Designing a minibinder against a bacterial STAS/SEC14 domain-containing protein

Target sequence: MTTVRVETEISFDKLLKAVEQLSQNDLEQLMNQVLALQARHKAPSLPKDESDLMLKISQGLPSETRKRLGKLVARRQEEKLTPEEHQELLRLTDLLEKSDAERMKHISELARIRGVSIEVLMEELGISQCAHA

Starting binder sequence: MSIEELKEEIFIQFLKTFIRRSKILISPNADKETKKKELKERFERMKKNFEVALEYVEEEAEQ

Structure prediction before any mutation:
């Protein structure tokens, strides 16, 4: 397996000197990229950056909560769930489904951008909920 | 993919999940009326979550 690594150490002063040597066209291009970053910060209604969508899709319930939910589901299937645990299962499932709904709007946008179906994208990301149990 | 096809695909995902999880979450020893109430509550929550998932699709359709 081959990797390519380019290592550079640039102080801020050296970066400023390099920027001073840019052509007028390159300087304008740099400025446009900085302004685009600022505008993106102020206009988040439609995430356009695939990296931003992937980050939002990766956000979900805390791992502790997901672990507890999995334990409650297992106890339900073993017929060992107390009434209090059943209410907790319902509550945590509602939280999961709200989280899944938020993720679905970002998933659908990414699917549209990539030109693939939602099902294909979910399989690629490992988040398919298609269980044949 | 058309807007309507996208909405259908999203709805199918929600429906599959609703059916599968309702089998797990409905109280197995509850009487018929309690099971109906639990299922209705889950369906209402699914509807609210589906509206959230449609936010970007509906924005696109309003153009």
């Amino acid at each position: 397996m081959t990797t390519v690594r380019v290592e550079t150490e640039i102080s801020f002063d050296k970066l400023l000197k390099a920027v001073e040597q840019l052509s007028q066209n390159d300087l304008e291009q740099l400025m446009n990229q900085v302004l685009a970053l600022q505008a993106r910060h102020k206009a988040p209604s439609l995430p356009k950056d695939e990296s931003d969508l992937m980050l939002k899709i990766s956000q979900g319930l805390p791992s502790e909560t997901r672990k507890r939910l999995g334990k409650l589901v297992a106890r339900r299937q073993e017929e060992k769930l107390t009434p209090e645990e059943h209410q907790e299962l319902l509550r945590l499932t509602d939280l999961l489904e709200k989280s899944d709904a938020e993720r679905m709007k970002h998933i659908s946008e990414l699917a549209r951008i990539r030109g693939v179906s939602i099902e294909v994208l979910m399989e690629e990301l490992g988040i398919s909920q298609c269980a044949h149990a | 993919m058309s807007i309507e096809e996208l909405k259908e695909e999203i709805f199918i995902q929600f429906l599959k999940t609703f059916i599968r999880r309702s089998k797990i979450l409905i109280s197995p020893n509850a009487d018929k009326e309690t099971k109906k109430k639990e299922l209705k509550e889950r369906f209402e929550r699914m509807k609210k979550n589906f509206e959230v998932a449609l936010e970007y699709v509906e924005e696109e359709a309003e153009q």

The target is a bacterial STAS/SEC14 domain-containing protein, and the site on it is mostly helical. It offers a nonpolar patch around Leu89 and Leu90, an acidic stretch with Asp94, Glu97 and Asp100, and another nonpolar patch at Met104 and Ile118, bordered by Lys105, Glu109 and Arg112. The 63-residue binder meets it with two helices and the loop between them.

All structures and binding outcomes here come from computation, and none from measurement. Each variant is made from, and compared with, the best design so far, called the reference.

1. What does Arg21Trp do in the binder's first helix? It is predicted to impair binding greatly. Arg21 lies against the target's Leu96 and forms salt bridges with Glu97 and Asp100. Tryptophan reaches the target's Leu69, Val73, Thr93 and Leu96 but cannot pair with the acids, and the binder's Leu25 loses its backbone hydrogen bond to the target's His86. The new packing seems a poor substitute for these polar contacts. The starting design remains the reference.

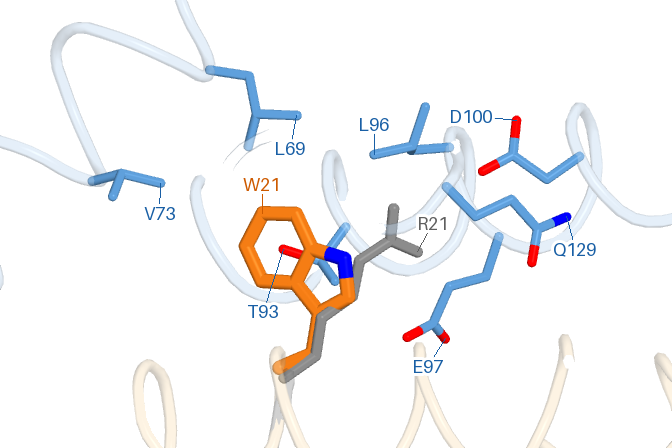
Arg21Trp, with the old side chain in gray, the new one in orange, and target residues including Leu96, Glu97 and Asp100 in blue. These views use one predicted model apiece and draw its polar contacts as dashes; the text follows the consensus of the predictions, so the two can differ.

2. How does Leu6Met, early in the first helix, fare? Computed binding stays about level. Leucine touches the target's Ile118, whereas the longer, more flexible methionine meets Ser108 and Arg112. This looks like an even exchange, and Leu6 stays.

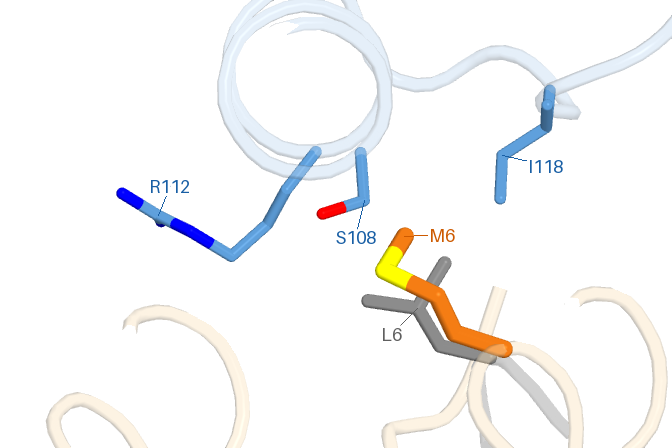
Leu6Met beside the target's Ser108, Arg112 and Ile118.

3. What follows from Tyr56Phe and Glu60Ile, late in the second helix? The pair is predicted to improve binding. Tyr56 rests on the target's Lys105, His106 and Glu109, while phenylalanine, lacking the hydroxyl, sits against Ser108, Glu109 and Arg112. Ile60 replaces a salt bridge to that same Arg112 with packing. Long charged side chains have carbon stems, which may welcome nonpolar neighbors here, though neither change can be credited alone. Both enter the reference.

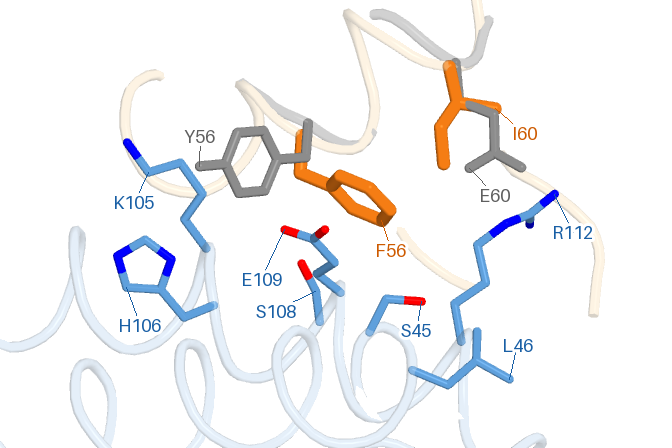
Tyr56Phe and Glu60Ile with the target's Lys105, His106, Ser108, Glu109 and Arg112.

4. What about Ile10Thr in the first helix with Ala53Ser in the second? Computed binding goes down. Ile10 contacts the target's Met104, Ser108 and Ile118, and threonine trades that packing for a hydrogen bond to Ser108. Ser53 keeps alanine's contact with the target's Met104 and adds Lys105. Bringing hydroxyls to a nonpolar patch is a plausible cost, but each change's share is unknown. Neither is kept.

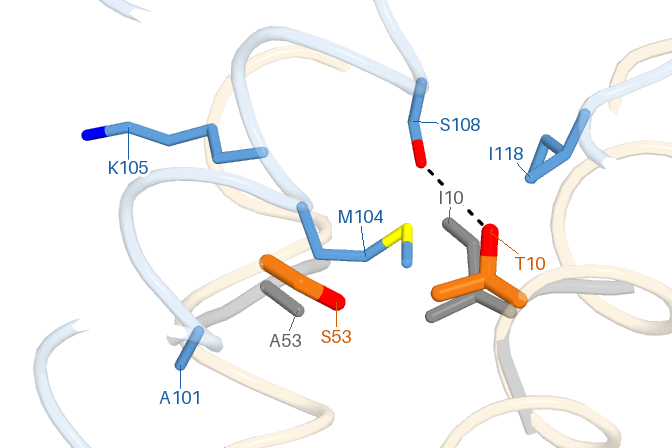
Ile10Thr and Ala53Ser near the target's Met104, Lys105, Ser108 and Ile118.

5. How does the binder respond to Arg21Met and Ala53Lys, one in each helix? The predicted effect is strongly negative. The variant cannot be placed reliably on the target, so its contacts are unknown. Methionine cannot reproduce arginine's salt bridges to the target's Glu97 and Asp100, and lysine brings length and charge where alanine sits against the target's Met104. Either or both could be responsible, and the reference stands.

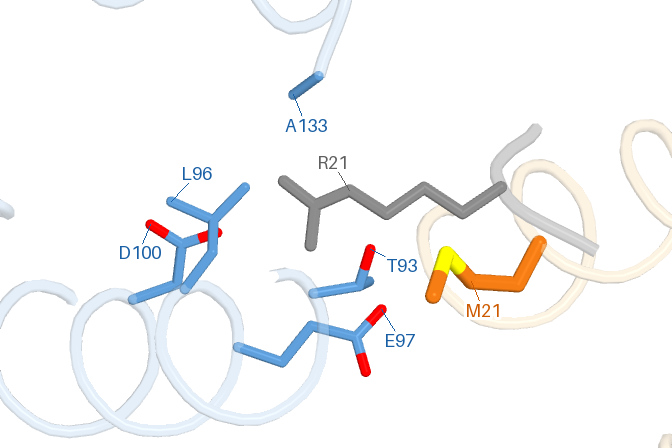
Arg21Met, with the variant laid onto the earlier design's pose, near the target's Leu96, Glu97 and Asp100.

6. What is the effect of Pro28Tyr in the connecting loop? Predicted binding is essentially unchanged. Proline and tyrosine both lean on the target's Arg76, and the larger ring finds no further partner, which may be why it adds nothing. Pro28 is retained.

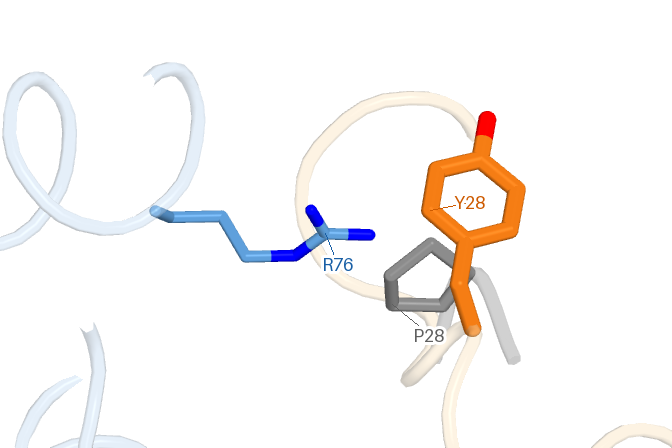
Pro28Tyr next to the target's Arg76.

7. What happens with Val52Thr in the second helix? This change is predicted to impair binding. Valine fits against the target's Ala101 and Glu102, while threonine only grazes Glu102 and Lys105. The two side chains are similar in shape, so replacing a methyl with a hydroxyl probably costs useful nonpolar contact. The reference keeps Val52.

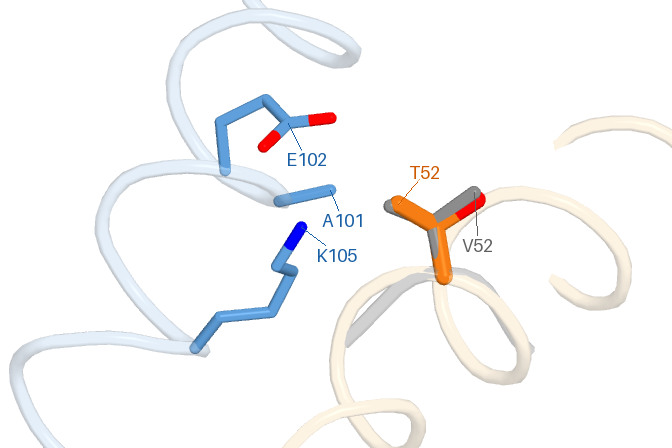
Val52Thr with the target's Ala101, Glu102 and Lys105.

8. And Ala53Tyr, one position along? Computed binding goes down sharply. Alanine sits against the target's Met104, but with tyrosine no dependable arrangement of the complex emerges. A likely reading is that the helices approach too closely here to admit a large side chain, which would also fit the variant containing Ala53Lys. Ala53 stays.

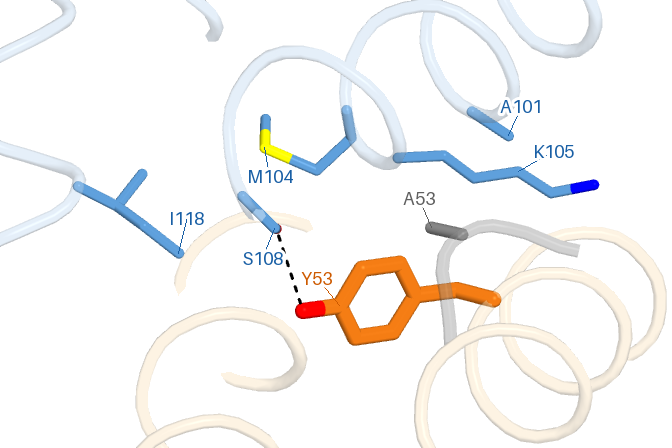
Ala53Tyr among the target's Ala101, Met104, Lys105, Ser108 and Ile118.

9. What does Leu25Met do at the end of the first helix? Its predicted effect is negative. Leu25 nestles against the target's Leu89, Leu90 and Thr93, and its backbone forms a hydrogen bond with His86. Methionine keeps Leu89 and Thr93 but loses both Leu90 and the hydrogen bond, suggesting that this end of the helix is less well seated. The change is dropped.

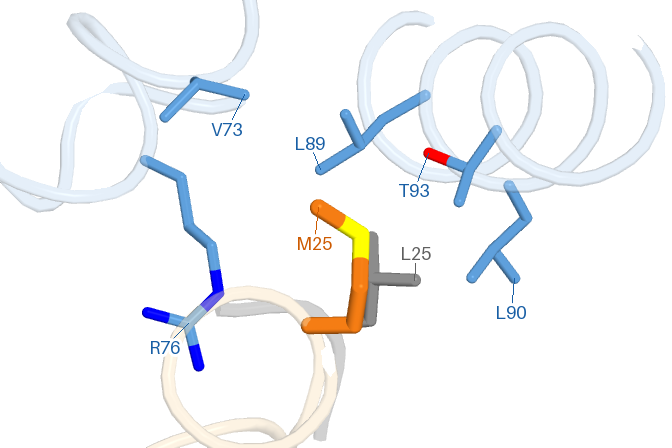
Leu25Met near the target's Leu89, Leu90 and Thr93.

10. How does Arg45Lys, in the second helix, turn out? Computed binding goes up. In the reference, Arg45 only brushes the target's Asp94, and lysine, also positive, does the same. Elsewhere, the binder's Ile10 loses contact with the target's Ser108. These contacts do not explain the gain, but Lys45 joins the reference.

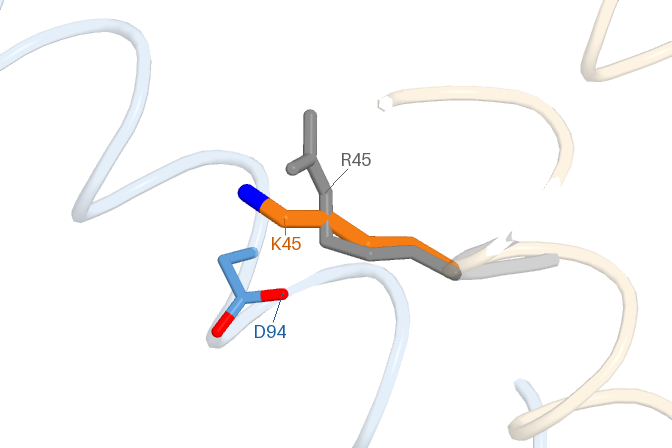
Arg45Lys and the target's Asp94.

11. What comes of Ile3Val and Leu25Ser, at opposite ends of the first helix? The predicted effect is neutral. Ile3 has a marginal contact with the target's Arg112, and valine has no consistent partner. Ser25 gives up leucine's packing against the target's Leu89, Leu90, Thr93 and His132, yet keeps the backbone hydrogen bond to His86. Set beside Leu25Met, this hints that the bond matters more than side-chain bulk, although the paired change limits the inference. Neither is adopted.

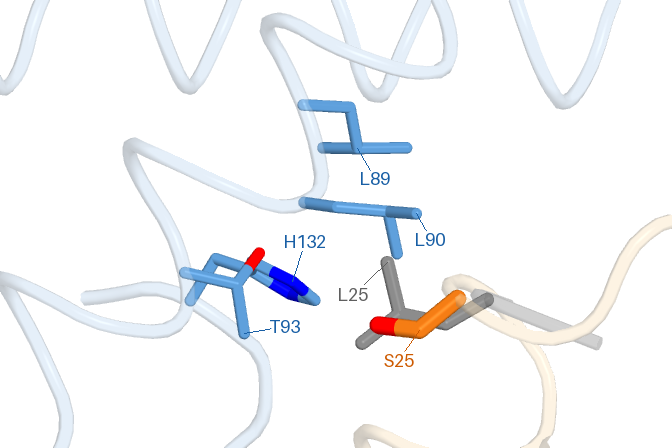
Leu25Ser with the target's Leu89, Leu90, Thr93 and His132.

12. What does Arg21Lys do in the first helix? It is predicted to impair binding severely. In the current reference, Arg21 bridges to the target's Glu97 and Asp100, touches Leu96 and His132, and donates a hydrogen bond to the backbone of Gln129. Lysine retains only the Glu97 salt bridge, and the bond between the binder's Leu25 and the target's His86 also disappears. Positive charge alone appears insufficient, perhaps because arginine's broad guanidinium group can serve several partners at once. Arg21 stays.

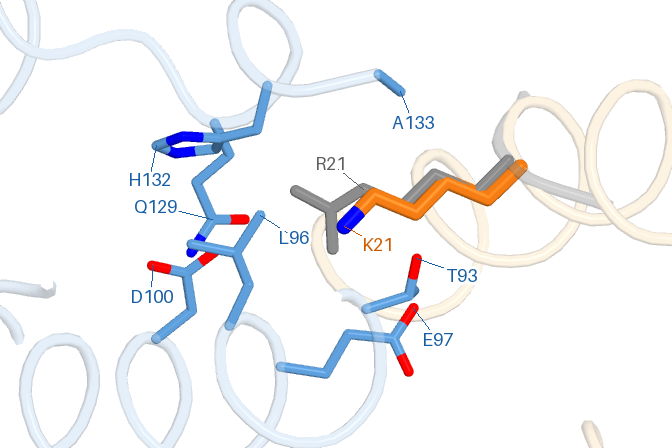
Arg21Lys beside the target's Leu96, Glu97, Asp100, Gln129 and His132.

13. How about Lys23Arg, further along that helix? Computed binding hardly moves. Either side chain makes only glancing contact with the target's Arg76, so the position seems peripheral. The reference is unchanged.

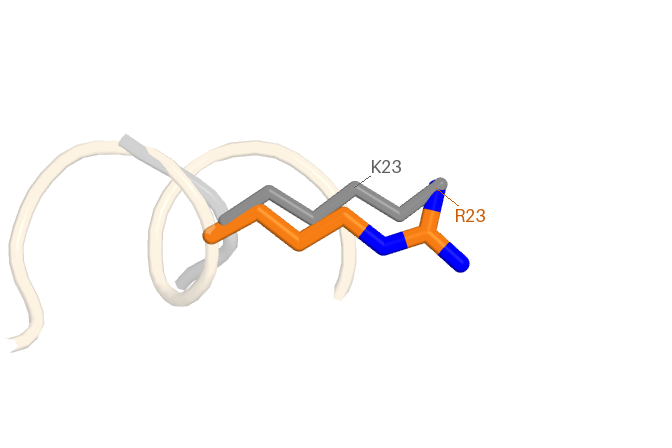
Lys23Arg, with no target residue close enough to be drawn.

14. What results when Arg21Trp is combined with Lys23Leu in the same helix? The predicted effect is large and negative. Tryptophan again lies against the target's Leu69, Val73, Thr93 and Leu96, as well as His132, without arginine's salt bridges. Leu23 loses lysine's faint contact with the target's Arg76, and the binder's Glu9 loses a hydrogen bond to the backbone of the target's Glu119. Since Arg21Trp alone fares similarly, it is probably the main cause. Both changes are discarded.

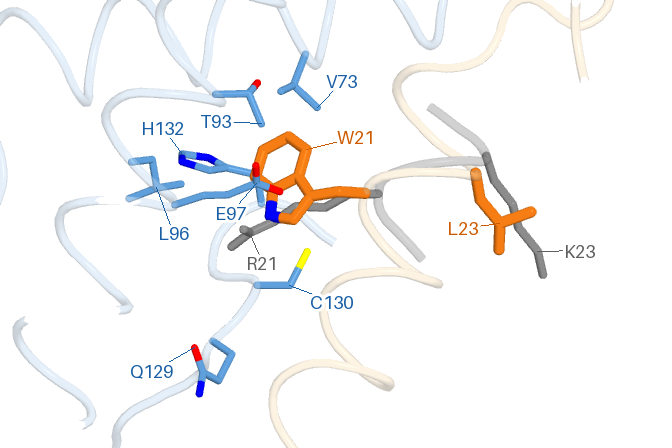
Arg21Trp and Lys23Leu with the target's Val73, Thr93, Leu96, Glu97 and His132.

15. How does Val52Phe fare in the second helix? Computed binding goes down. Phenylalanine touches the target's Ala101 and Glu102 just as valine does, but contacts shift elsewhere. The binder's Met1 and Ile10 lose the target's Ser117 and Met104, respectively, and the target's Glu119 exchanges its backbone hydrogen bond with the binder's Glu9 for a salt bridge with Lys16. The bulky ring may nudge the binder out of position. Val52 is kept.

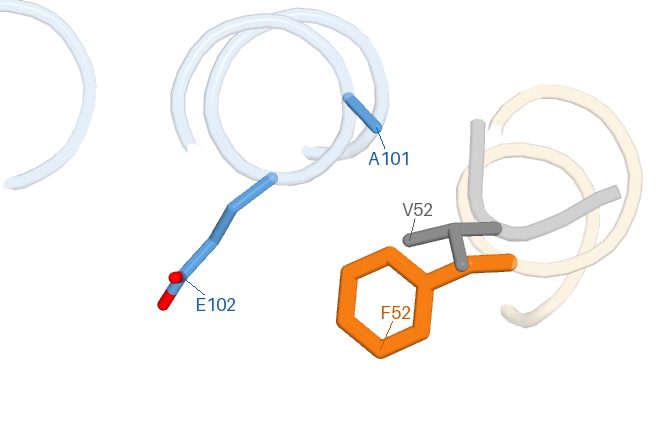
Val52Phe against the target's Ala101 and Glu102.

16. What does Gln13Ile do in the middle of the first helix? It is predicted to improve binding. Glutamine touches the target's Met104, and isoleucine keeps that contact while adding Gln129. The binder's Thr17 also gains a hydrogen bond to the backbone of that Gln129. A branched nonpolar side chain plausibly suits the methionine better and helps the target's tail settle alongside. Ile13 is carried into the reference.

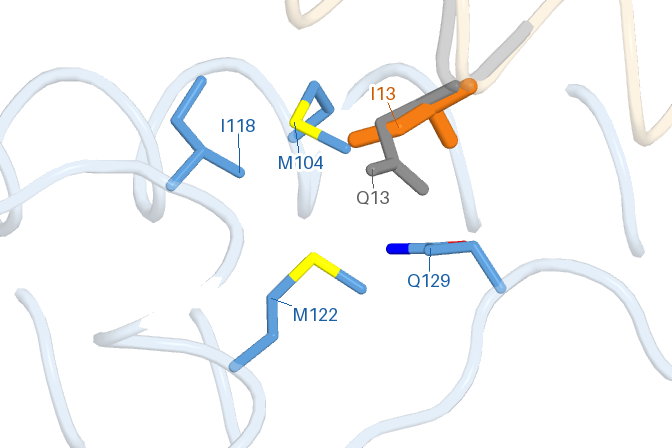
Gln13Ile near the target's Met104, Ile118, Met122 and Gln129.

17. What happens with Met1Pro at the binder's amino terminus? Predicted binding remains about the same. Both residues form a backbone hydrogen bond with the target's Arg112, while packing moves from Ser117 to Gly115 and Val116. The binder's Leu6 gains contact with the target's Arg112, but its Thr17 and Arg21 lose the target's Gln129 and Leu96, respectively. Gains and losses may cancel, and Met1 stays.

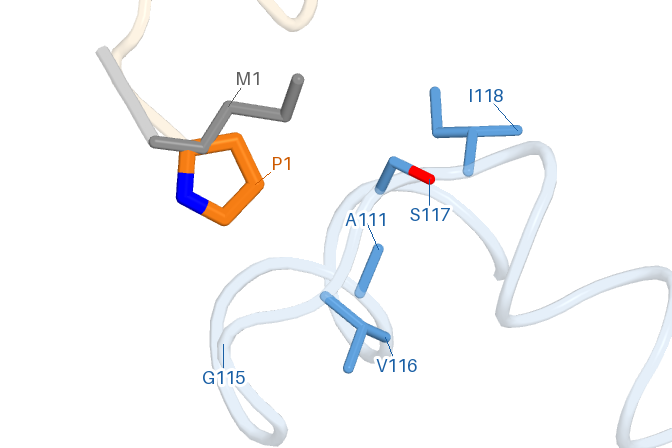
Met1Pro beside the target's Gly115, Val116 and Ser117.

The best design overall is variant 16, which carries Gln13Ile, Arg45Lys, Tyr56Phe and Glu60Ile. It is predicted to bind far better than the starting design, and its interface is modelled with confidence.

Final binder sequence: MSIEELKEEIFIIFLKTFIRRSKILISPNADKETKKKELKERFEKMKKNFEVALEFVEEIAEQ

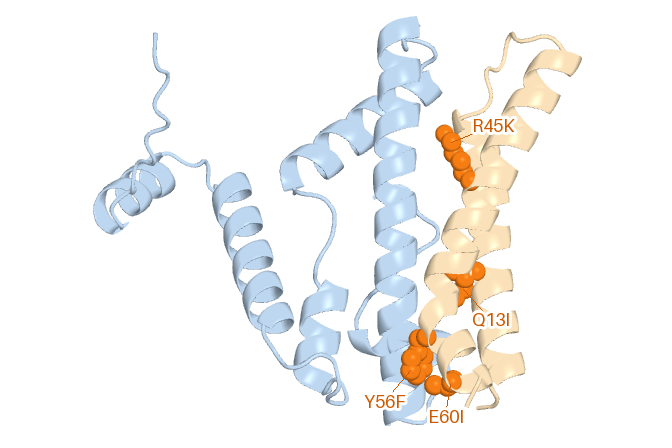
The whole final complex, with the target in pale blue, the binder in pale orange, and the side chains that differ from the start as orange spheres.

What, then, does this target want from a binder? The predictions most clearly favor arginine at binder position 21, paired with the target's Glu97 and Asp100. Around the target's Ala101, Met104 and Ile118 they favor nonpolar side chains of fitting size: isoleucine at 13, valine at 52, a small alanine at 53 and probably isoleucine at 10. Phenylalanine at 56 and isoleucine at 60 are favored as a pair near the target's Arg112, and lysine at 45 for reasons the contacts leave open. The binder's Glu9, Phe14, Arg42 and Glu55 also take part in the modelled interface, though no variant tests them.

The predictions argue against replacing Arg21, even with lysine, against bulk at 52 or 53, and against the hydroxyl-bearing side chains tried around the nonpolar patch. At position 25 they disfavor methionine and appear to favor preserving the backbone hydrogen bond to the target's His86. Binder positions 1, 3, 6, 23 and 28 look more tolerant, as far as these changes show.